Swaps in a minibinder against a YkoF domain protein

The target was a bacterial protein containing a putative thiamin/hydroxymethyl pyrimidine-binding YkoF domain.

Target sequence: MSIITAQVSLYPLRQESIGPTIREAVRVFRRRGLNTRVGEMSTLVWGEEQAIFGALQEAFHQAAERGDTVMTVVLSNACPAPGHGSDPAPPGATK

Starting binder: GYAAKRRQLESLRRRSERLIDRLNQVPKGDDAALIAVIAALARLHQDFEAFKAELKNSGDDDSAEILEELLALARRFHHRFRRRVLEPSQ

The two are predicted to dock like this:
Amino acid sequence: MSIITAQVSLYPLRQESIGPTIREAVRVFRRRGLNTRVGEMSTLVWGEEQAIFGALQEAFHQAAERGDTVMTVVLSNACPAPGHGSDPAPPGATK
Amino acid sequence: GYAAKRRQLESLRRRSERLIDRLNQVPKGDDAALIAVIAALARLHQDFEAFKAELKNSGDDDSAEILEELLALARRFHHRFRRRVLEPSQ
Repeated sequence: MSIITAQVSLYPLRQESIGPTIREAVRVFRRRGLNTRVGEMSTLVWGEEQAIFGALQEAFHQAAERGDTVMTVVLSNACPAPGHGSDPAPPGATK
Repeated sequence: GYAAKRRQLESLRRRSERLIDRLNQVPKGDDAALIAVIAALARLHQDFEAFKAELKNSGDDDSAEILEELLALARRFHHRFRRRVLEPSQ
């Protein structure tokens, strides 16, 4: 089993709002069992490799249905989970 | 130390301003040029997140001060960048 991390940003072009696009992408990630942390400049997603790629494909497809869009993705297996180890994810983080 | 962390913050600030300048120079409707600027943002995002993690892990008052400045920089940069990218064509 391979846990990988993806740093994902979506930039809908010439649209009134990015909110629906971001919310839909996060919904896709979570539906596929992936951990998701929305940050200031990107969304961090981590989980099983094949689930990540499937989620990226679906998220891009859905964003592209709304109009022209750019998705940037940085993938790594070198830095597993953001909250893994000493600092769990904020919503479920222990103090 | 502290001086090194301040230099890194200023480096990120300058890189952020250069990307905004590039964005402002993109001709209206030139999606290829716009995409090139957006692609350059990926490295800036990585460096922001890495520095943020470093500052959080340090835990001292000086790092907390710089962390707050970094977060403010990120929010302001993101607001400016997304407004430009999301503007309706004209």

All structures and binding outcomes here were computed, not measured.

Mutant 1. With alanine 74 swapped to glycine and arginine 82 to lysine, both in helix 3, the binder was predicted to bind about as strongly as the start. Neither design could be placed confidently on the target, so there were no contacts to compare. The start was retained.

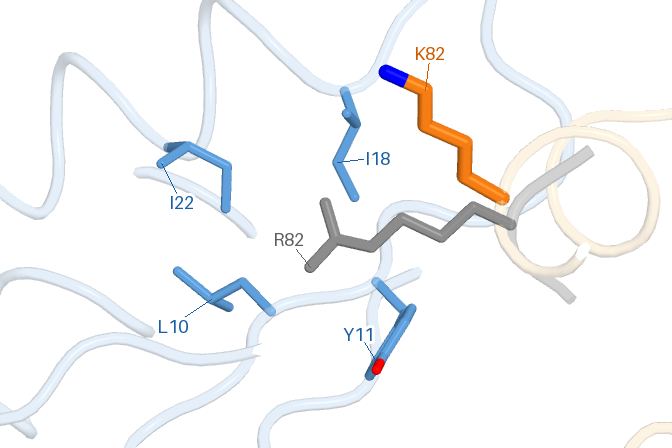
Arginine 82 to lysine near target Tyr11, Ile18 and Ile22, with the old side chain gray, the new one orange and the target blue. Here and below, any dashes link polar atoms that lie close in one sampled model; the text follows the consensus of the predictions, so the two can differ.

Mutant 2. Carrying leucine 44 to tyrosine in helix 2 and leucine 86 to tryptophan in helix 3, the binder was expected to bind like the start. A pose did emerge, with Tyr44 against target Met41 and Trp86 against target Tyr11, Pro12 and Ile18. These aromatic contacts brought no clear gain, and neither swap was kept.

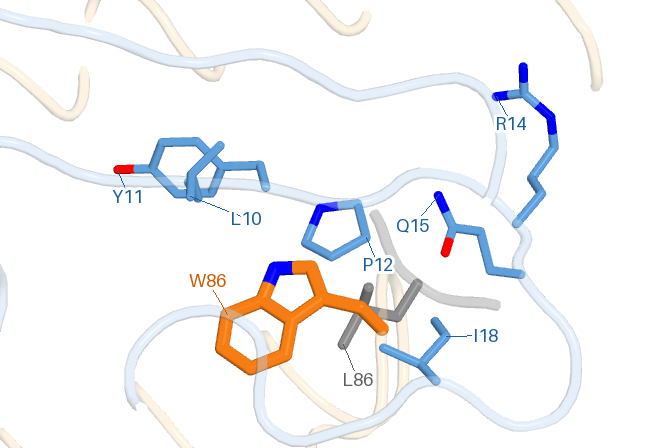
Leucine 86 to tryptophan near target Tyr11, Pro12 and Ile18.

Mutant 3. The modelled interaction with glutamine 46 to leucine, in helix 2, was about equal to that of the start. The binder's placement stayed uncertain with the greasier side chain, and the swap was dropped.

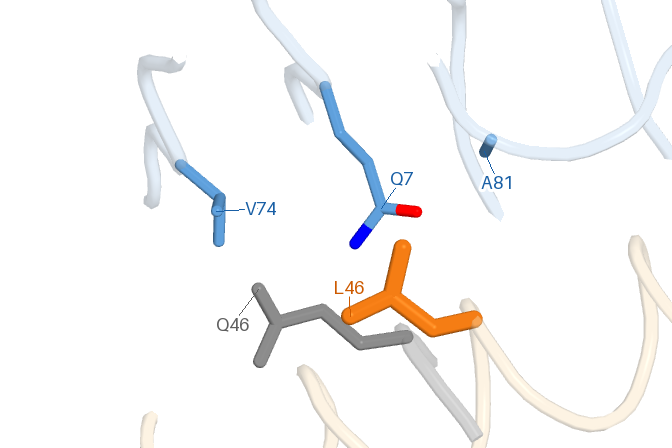
Glutamine 46 to leucine near target Gln7, Val74 and Ala81.

Mutant 4. Leucine 86 to glutamine was favorable for predicted binding. Where the start had lacked a reliable pose, Gln86 hydrogen-bonded to the backbone of target Gln15 and Glu16 and rested against target Ile18. Its amide probably helped anchor this target loop in a way leucine's side chain could not. This became the best design so far.

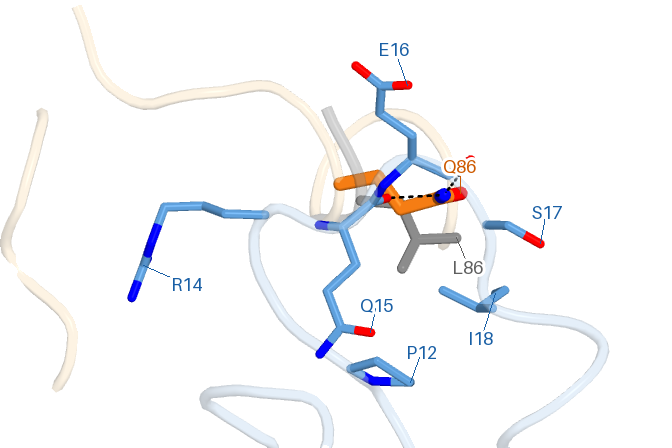
Leucine 86 to glutamine near target Gln15, Glu16 and Ile18.

Mutant 5. Swapped into the best design so far, phenylalanine 48 to valine in helix 2 left predicted binding about unchanged. Both side chains touched target Met41, suggesting that this contact did not need a ring. Binder His45 gained hydrogen bonds to target Ser9, Tyr11 and the Met41 backbone, without net benefit. Phe48 stayed.

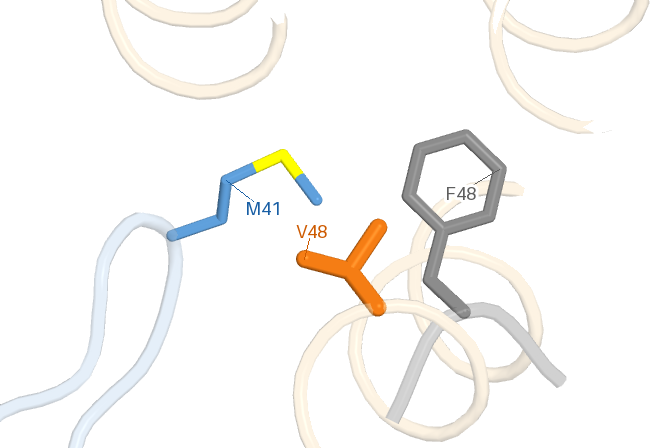
Phenylalanine 48 to valine beside target Met41.

Mutant 6. With leucine 34 swapped to phenylalanine and alanine 42 to valine, both in helix 2, the binder was predicted to bind less strongly. Leu34 had leaned on target Leu13, and the Ala42 backbone had hydrogen-bonded to target Gln7. The mutant had no dependable pose. Either larger side chain may have disturbed the fit, and both were discarded.

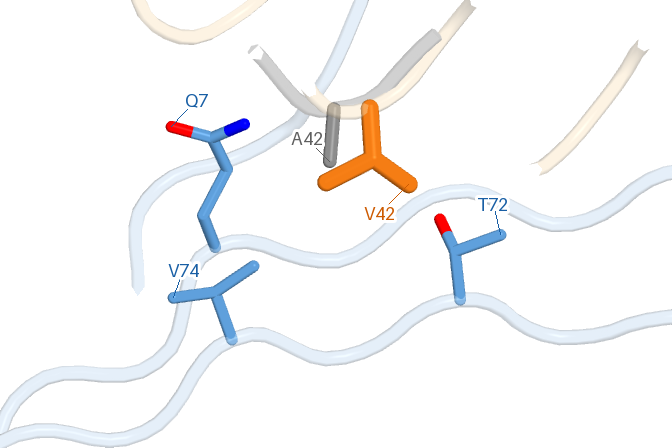
Alanine 42 to valine near target Gln7, Thr72 and Val74.

Mutant 7. Carrying alanine 39 to proline and phenylalanine 48 to tryptophan, the binder was expected to bind far worse than the best design so far. Ala39 had grazed target Thr72 and Phe48 had contacted target Met41, but the mutant could not be placed reliably. Proline may have distorted helix 2, or tryptophan may have been too bulky. Neither was kept.

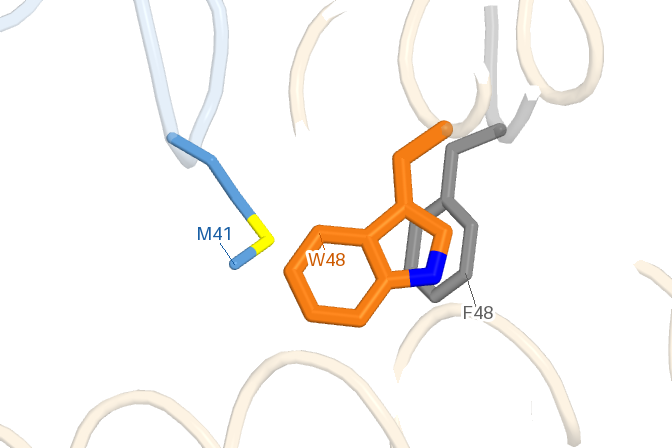
Phenylalanine 48 to tryptophan beside target Met41.

Mutant 8. The modelled interaction with isoleucine 35 to valine and arginine 82 to asparagine roughly matched the best design so far. Val35 only brushed target Val70, where isoleucine had packed, and Asn82 kept target Ile18 but lost Tyr11. Binder His78 also lost contacts with target Glu40 and Met41. Binder His45 gained the same hydrogen bonds as in mutant 5, perhaps compensating. The pair was dropped.

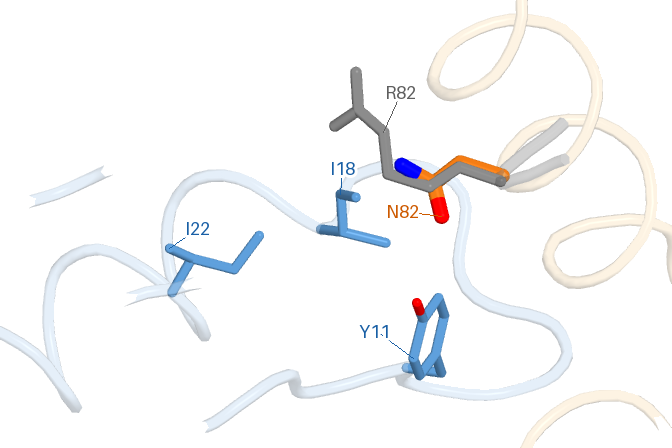
Arginine 82 to asparagine near target Tyr11, Ile18 and Ile22.

Mutant 9. Histidine 45 to valine, in helix 2, was favorable for predicted binding. Histidine had hydrogen-bonded to target Gln7 and Ser42 and touched Met41, whereas valine mainly packed against Met41. Binder Gln46 now reached target Val74, binder Ala74 met target Met41, and binder Arg82 bonded to the target Leu10 backbone. A small nonpolar side chain probably let both helices seat better. This became the best design so far.

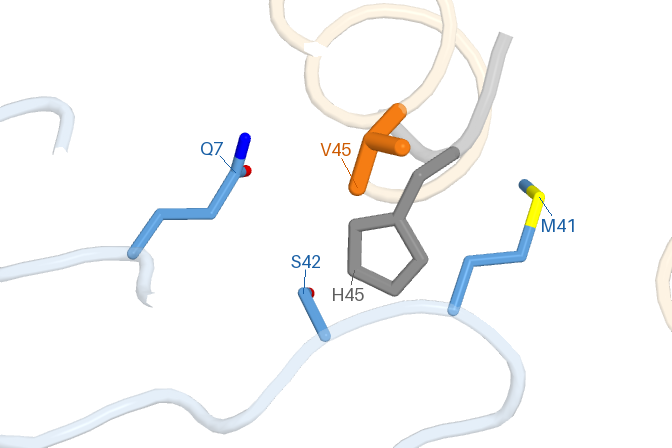
Histidine 45 to valine near target Gln7, Met41 and Ser42.

Mutant 10. Introduced together in helix 3, glutamate 65 to proline and leucine 71 to lysine boosted predicted binding. Position 65 had no lasting target contact before or after. Lys71 only skimmed target Glu40, which leucine had packed against, while binder Arg82 gained contact with target Ile22. A positive charge near Glu40 may have helped, though no salt bridge appeared and neither swap was tested alone. Both were carried forward.

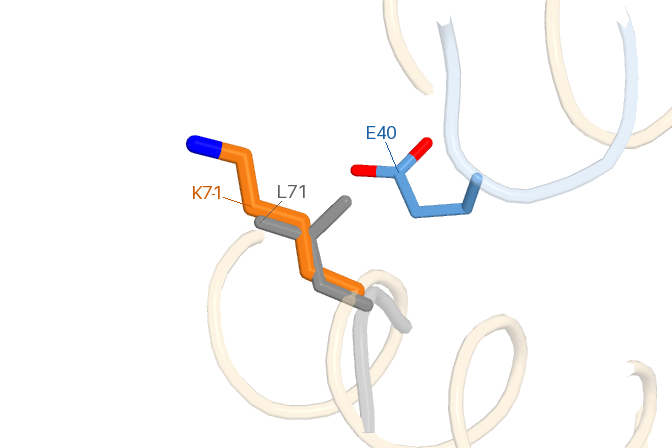
Leucine 71 to lysine beside target Glu40.

Mutant 11. With valine 45 swapped to tyrosine, the binder was predicted to bind far less strongly. Valine had been touching target Gln7 and Met41. Tyrosine contacted target Tyr11, Met41 and Ser42 and hydrogen-bonded to Tyr11, but binder His78 lost its own bond to that residue and binder Arg82 lost its packing there. As with histidine, a polar ring seemed to interfere with other contacts. Val45 stayed.

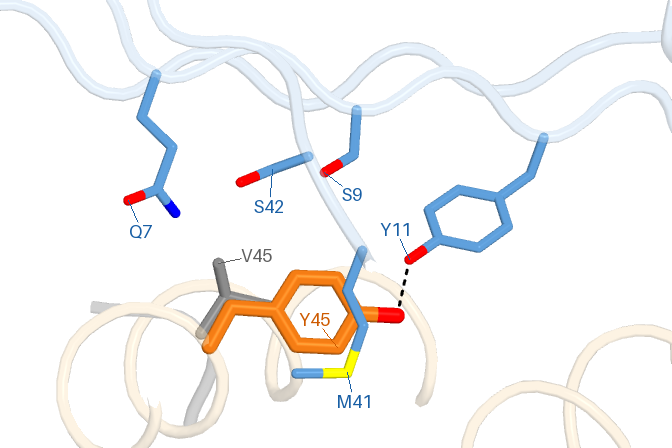
Valine 45 to tyrosine near target Tyr11, Met41 and Ser42.

Mutant 12. Carrying alanine 74 to glycine and arginine 80 to glutamate, the binder was expected to bind worse than the best design so far. Alanine had fitted against target Glu40 and Met41, which glycine hardly reached. Position 80 made no persistent contact either way. Losing the methyl group may have mattered now that the binder had a pose, unlike in mutant 1, but the charge reversal could also have contributed. Both were discarded.

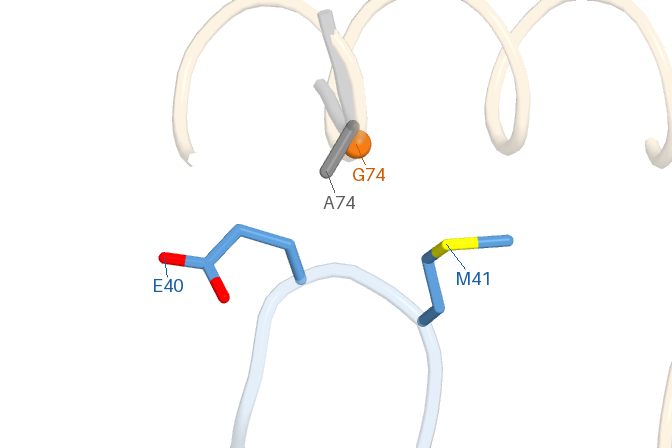
Alanine 74 to glycine beside target Glu40 and Met41.

Mutant 13. The modelled interaction with alanine 42 to glutamate was about equal to that of the best design so far. Alanine had lightly touched target Gln7 and Thr72, and glutamate hydrogen-bonded to Thr72. That gain was perhaps offset as binder Gln46, His78 and Arg82 lost contacts with target Val74, the Glu40 backbone and Ile18, respectively. Ala42 stayed.

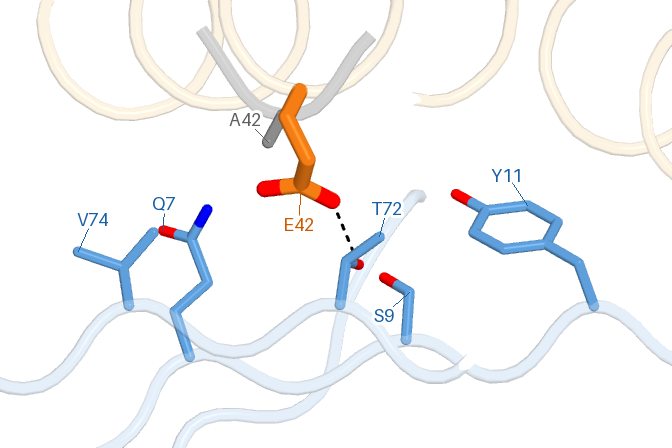
Alanine 42 to glutamate near target Gln7, Thr72 and Val74.

Mutant 14. Asparagine 57 to arginine in helix 2, with glutamate 87 to aspartate in the terminal loop, was favorable for predicted binding. Position 57 had no stable target contact, and both acids at 87 only grazed target Arg14. Binder Pro88 newly touched target Glu16, but the swapped residues' own contacts did not explain the gain. Both swaps were kept.

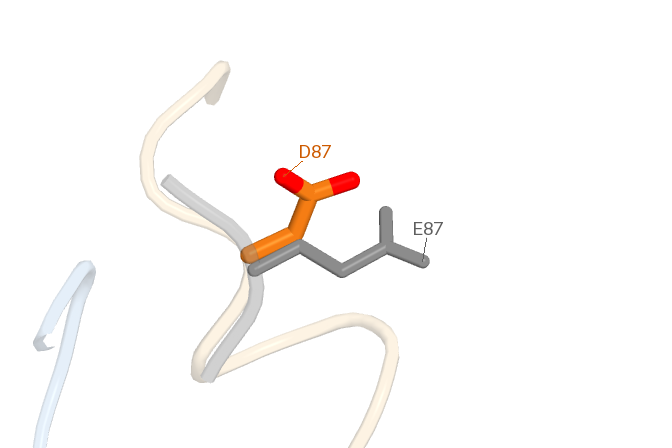
Glutamate 87 to aspartate, with no target residue near enough to draw.

Mutant 15. Swapped into helix 2 together, leucine 41 to arginine and phenylalanine 48 to histidine severely impaired predicted binding. Arg41 kept leucine's contact with target Tyr11, reached target Met41, and hydrogen-bonded to target Ser9, Tyr11 and the Met41 backbone. His48 still touched target Met41. Binder Ile35 gained target Val70, but binder His78 and Arg82 lost their packing on target Tyr11, and His78 lost its bond to the target Glu40 backbone. The new bonds apparently came at helix 3's expense, and both swaps were dropped.

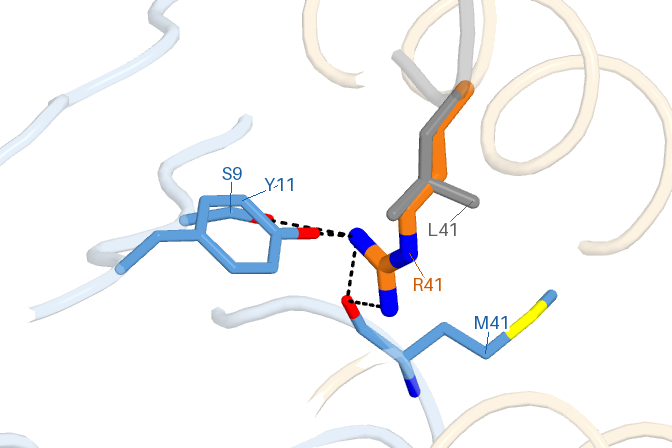
Leucine 41 to arginine near target Ser9, Tyr11 and Met41.

Mutant 16. With phenylalanine 77 swapped to histidine and valine 85 to isoleucine, both in helix 3, the binder was predicted to bind more strongly. His77 gave up phenylalanine's contact with target Met41. Ile85 kept valine's packing on target Leu13 and backbone bond to Arg14, and also reached target Tyr11, which binder Phe81 stopped touching. Binder Ala42 packed against target Thr72, while binder Glu49 and His78 gained hydrogen bonds to target Ser42 and the Met41 backbone, respectively. Either swap could have improved the fit. This became the best design so far.

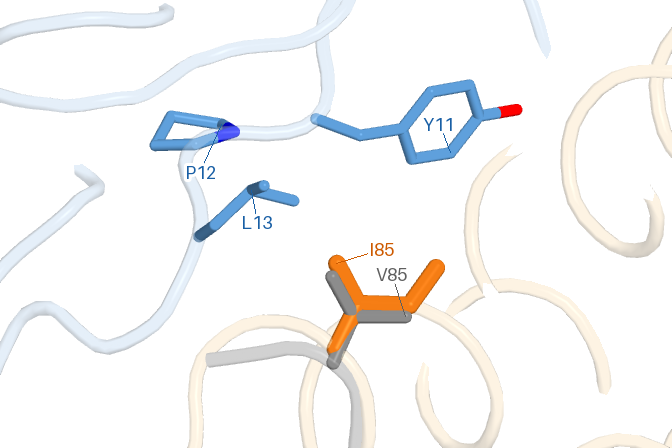
Valine 85 to isoleucine near target Tyr11, Pro12 and Leu13.

Mutant 17. Carrying leucine 41 to arginine alone, the binder was expected to bind far worse. Arginine again added hydrogen bonds to target Tyr11 and the Met41 backbone. Although some packing was gained elsewhere, binder His78 lost its bond to target Tyr11, binder Glu49 its bond to target Ser42, and binder Lys71 its contact with target Glu40. This swap was damaging by itself, probably because it put a long, charged side chain in a nonpolar spot. Leu41 stayed.

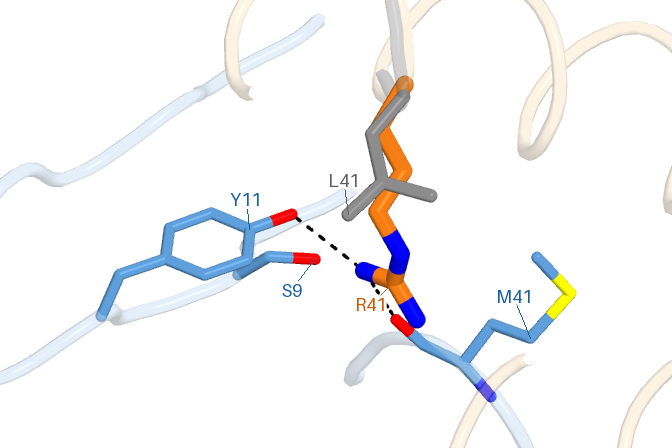
Leucine 41 to arginine beside target Ser9, Tyr11 and Met41.

The best design overall was mutant 16, with a confident modelled interface and far better predicted binding than the start. It carried the swaps to Val45, Arg57, Pro65, Lys71, His77, Ile85, Gln86 and Asp87.

Final binder: GYAAKRRQLESLRRRSERLIDRLNQVPKGDDAALIAVIAALARLVQDFEAFKAELKRSGDDDSAPILEELKALARRHHHRFRRRIQDPSQ

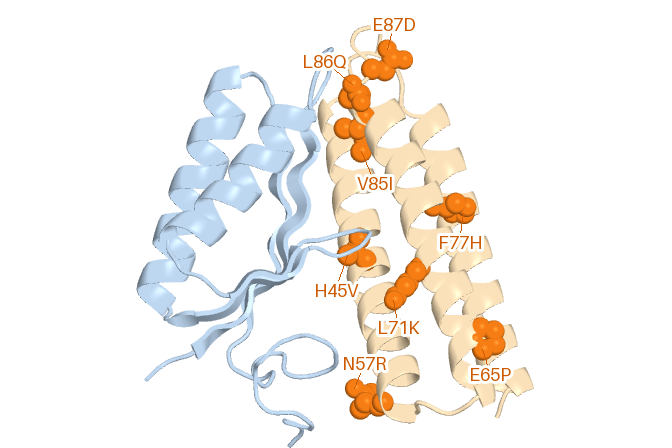
The final complex, with the target pale blue, the binder pale orange and side chains differing from the start as orange spheres.

The predictions favored a mostly nonpolar face on binder helix 2: Leu34 against target Leu13, Ile38 and Leu41 against target Tyr11, and a compact Val45, alongside Phe48, against target Met41. On helix 3, the favored design had a small Ala74 at target Glu40 and Met41, His78 bonding to target Tyr11 and nearby backbone, and Arg82 and Ile85 also packing around Tyr11. An amide at binder position 86 suited the backbone of target Gln15 and Glu16. Salt bridges joined binder Asp31 to target Arg14 and binder Lys52 to target Glu40, though neither was tested by a swap.

The predictions argued against arginine at binder position 41 and polar rings at 45, whose hydrogen bonds seemed to cost better contacts elsewhere. Added bulk at 34 and 42, proline at 39 with tryptophan at 48, and glycine at 74 with glutamate at 80 were also disfavored, but only as pairs.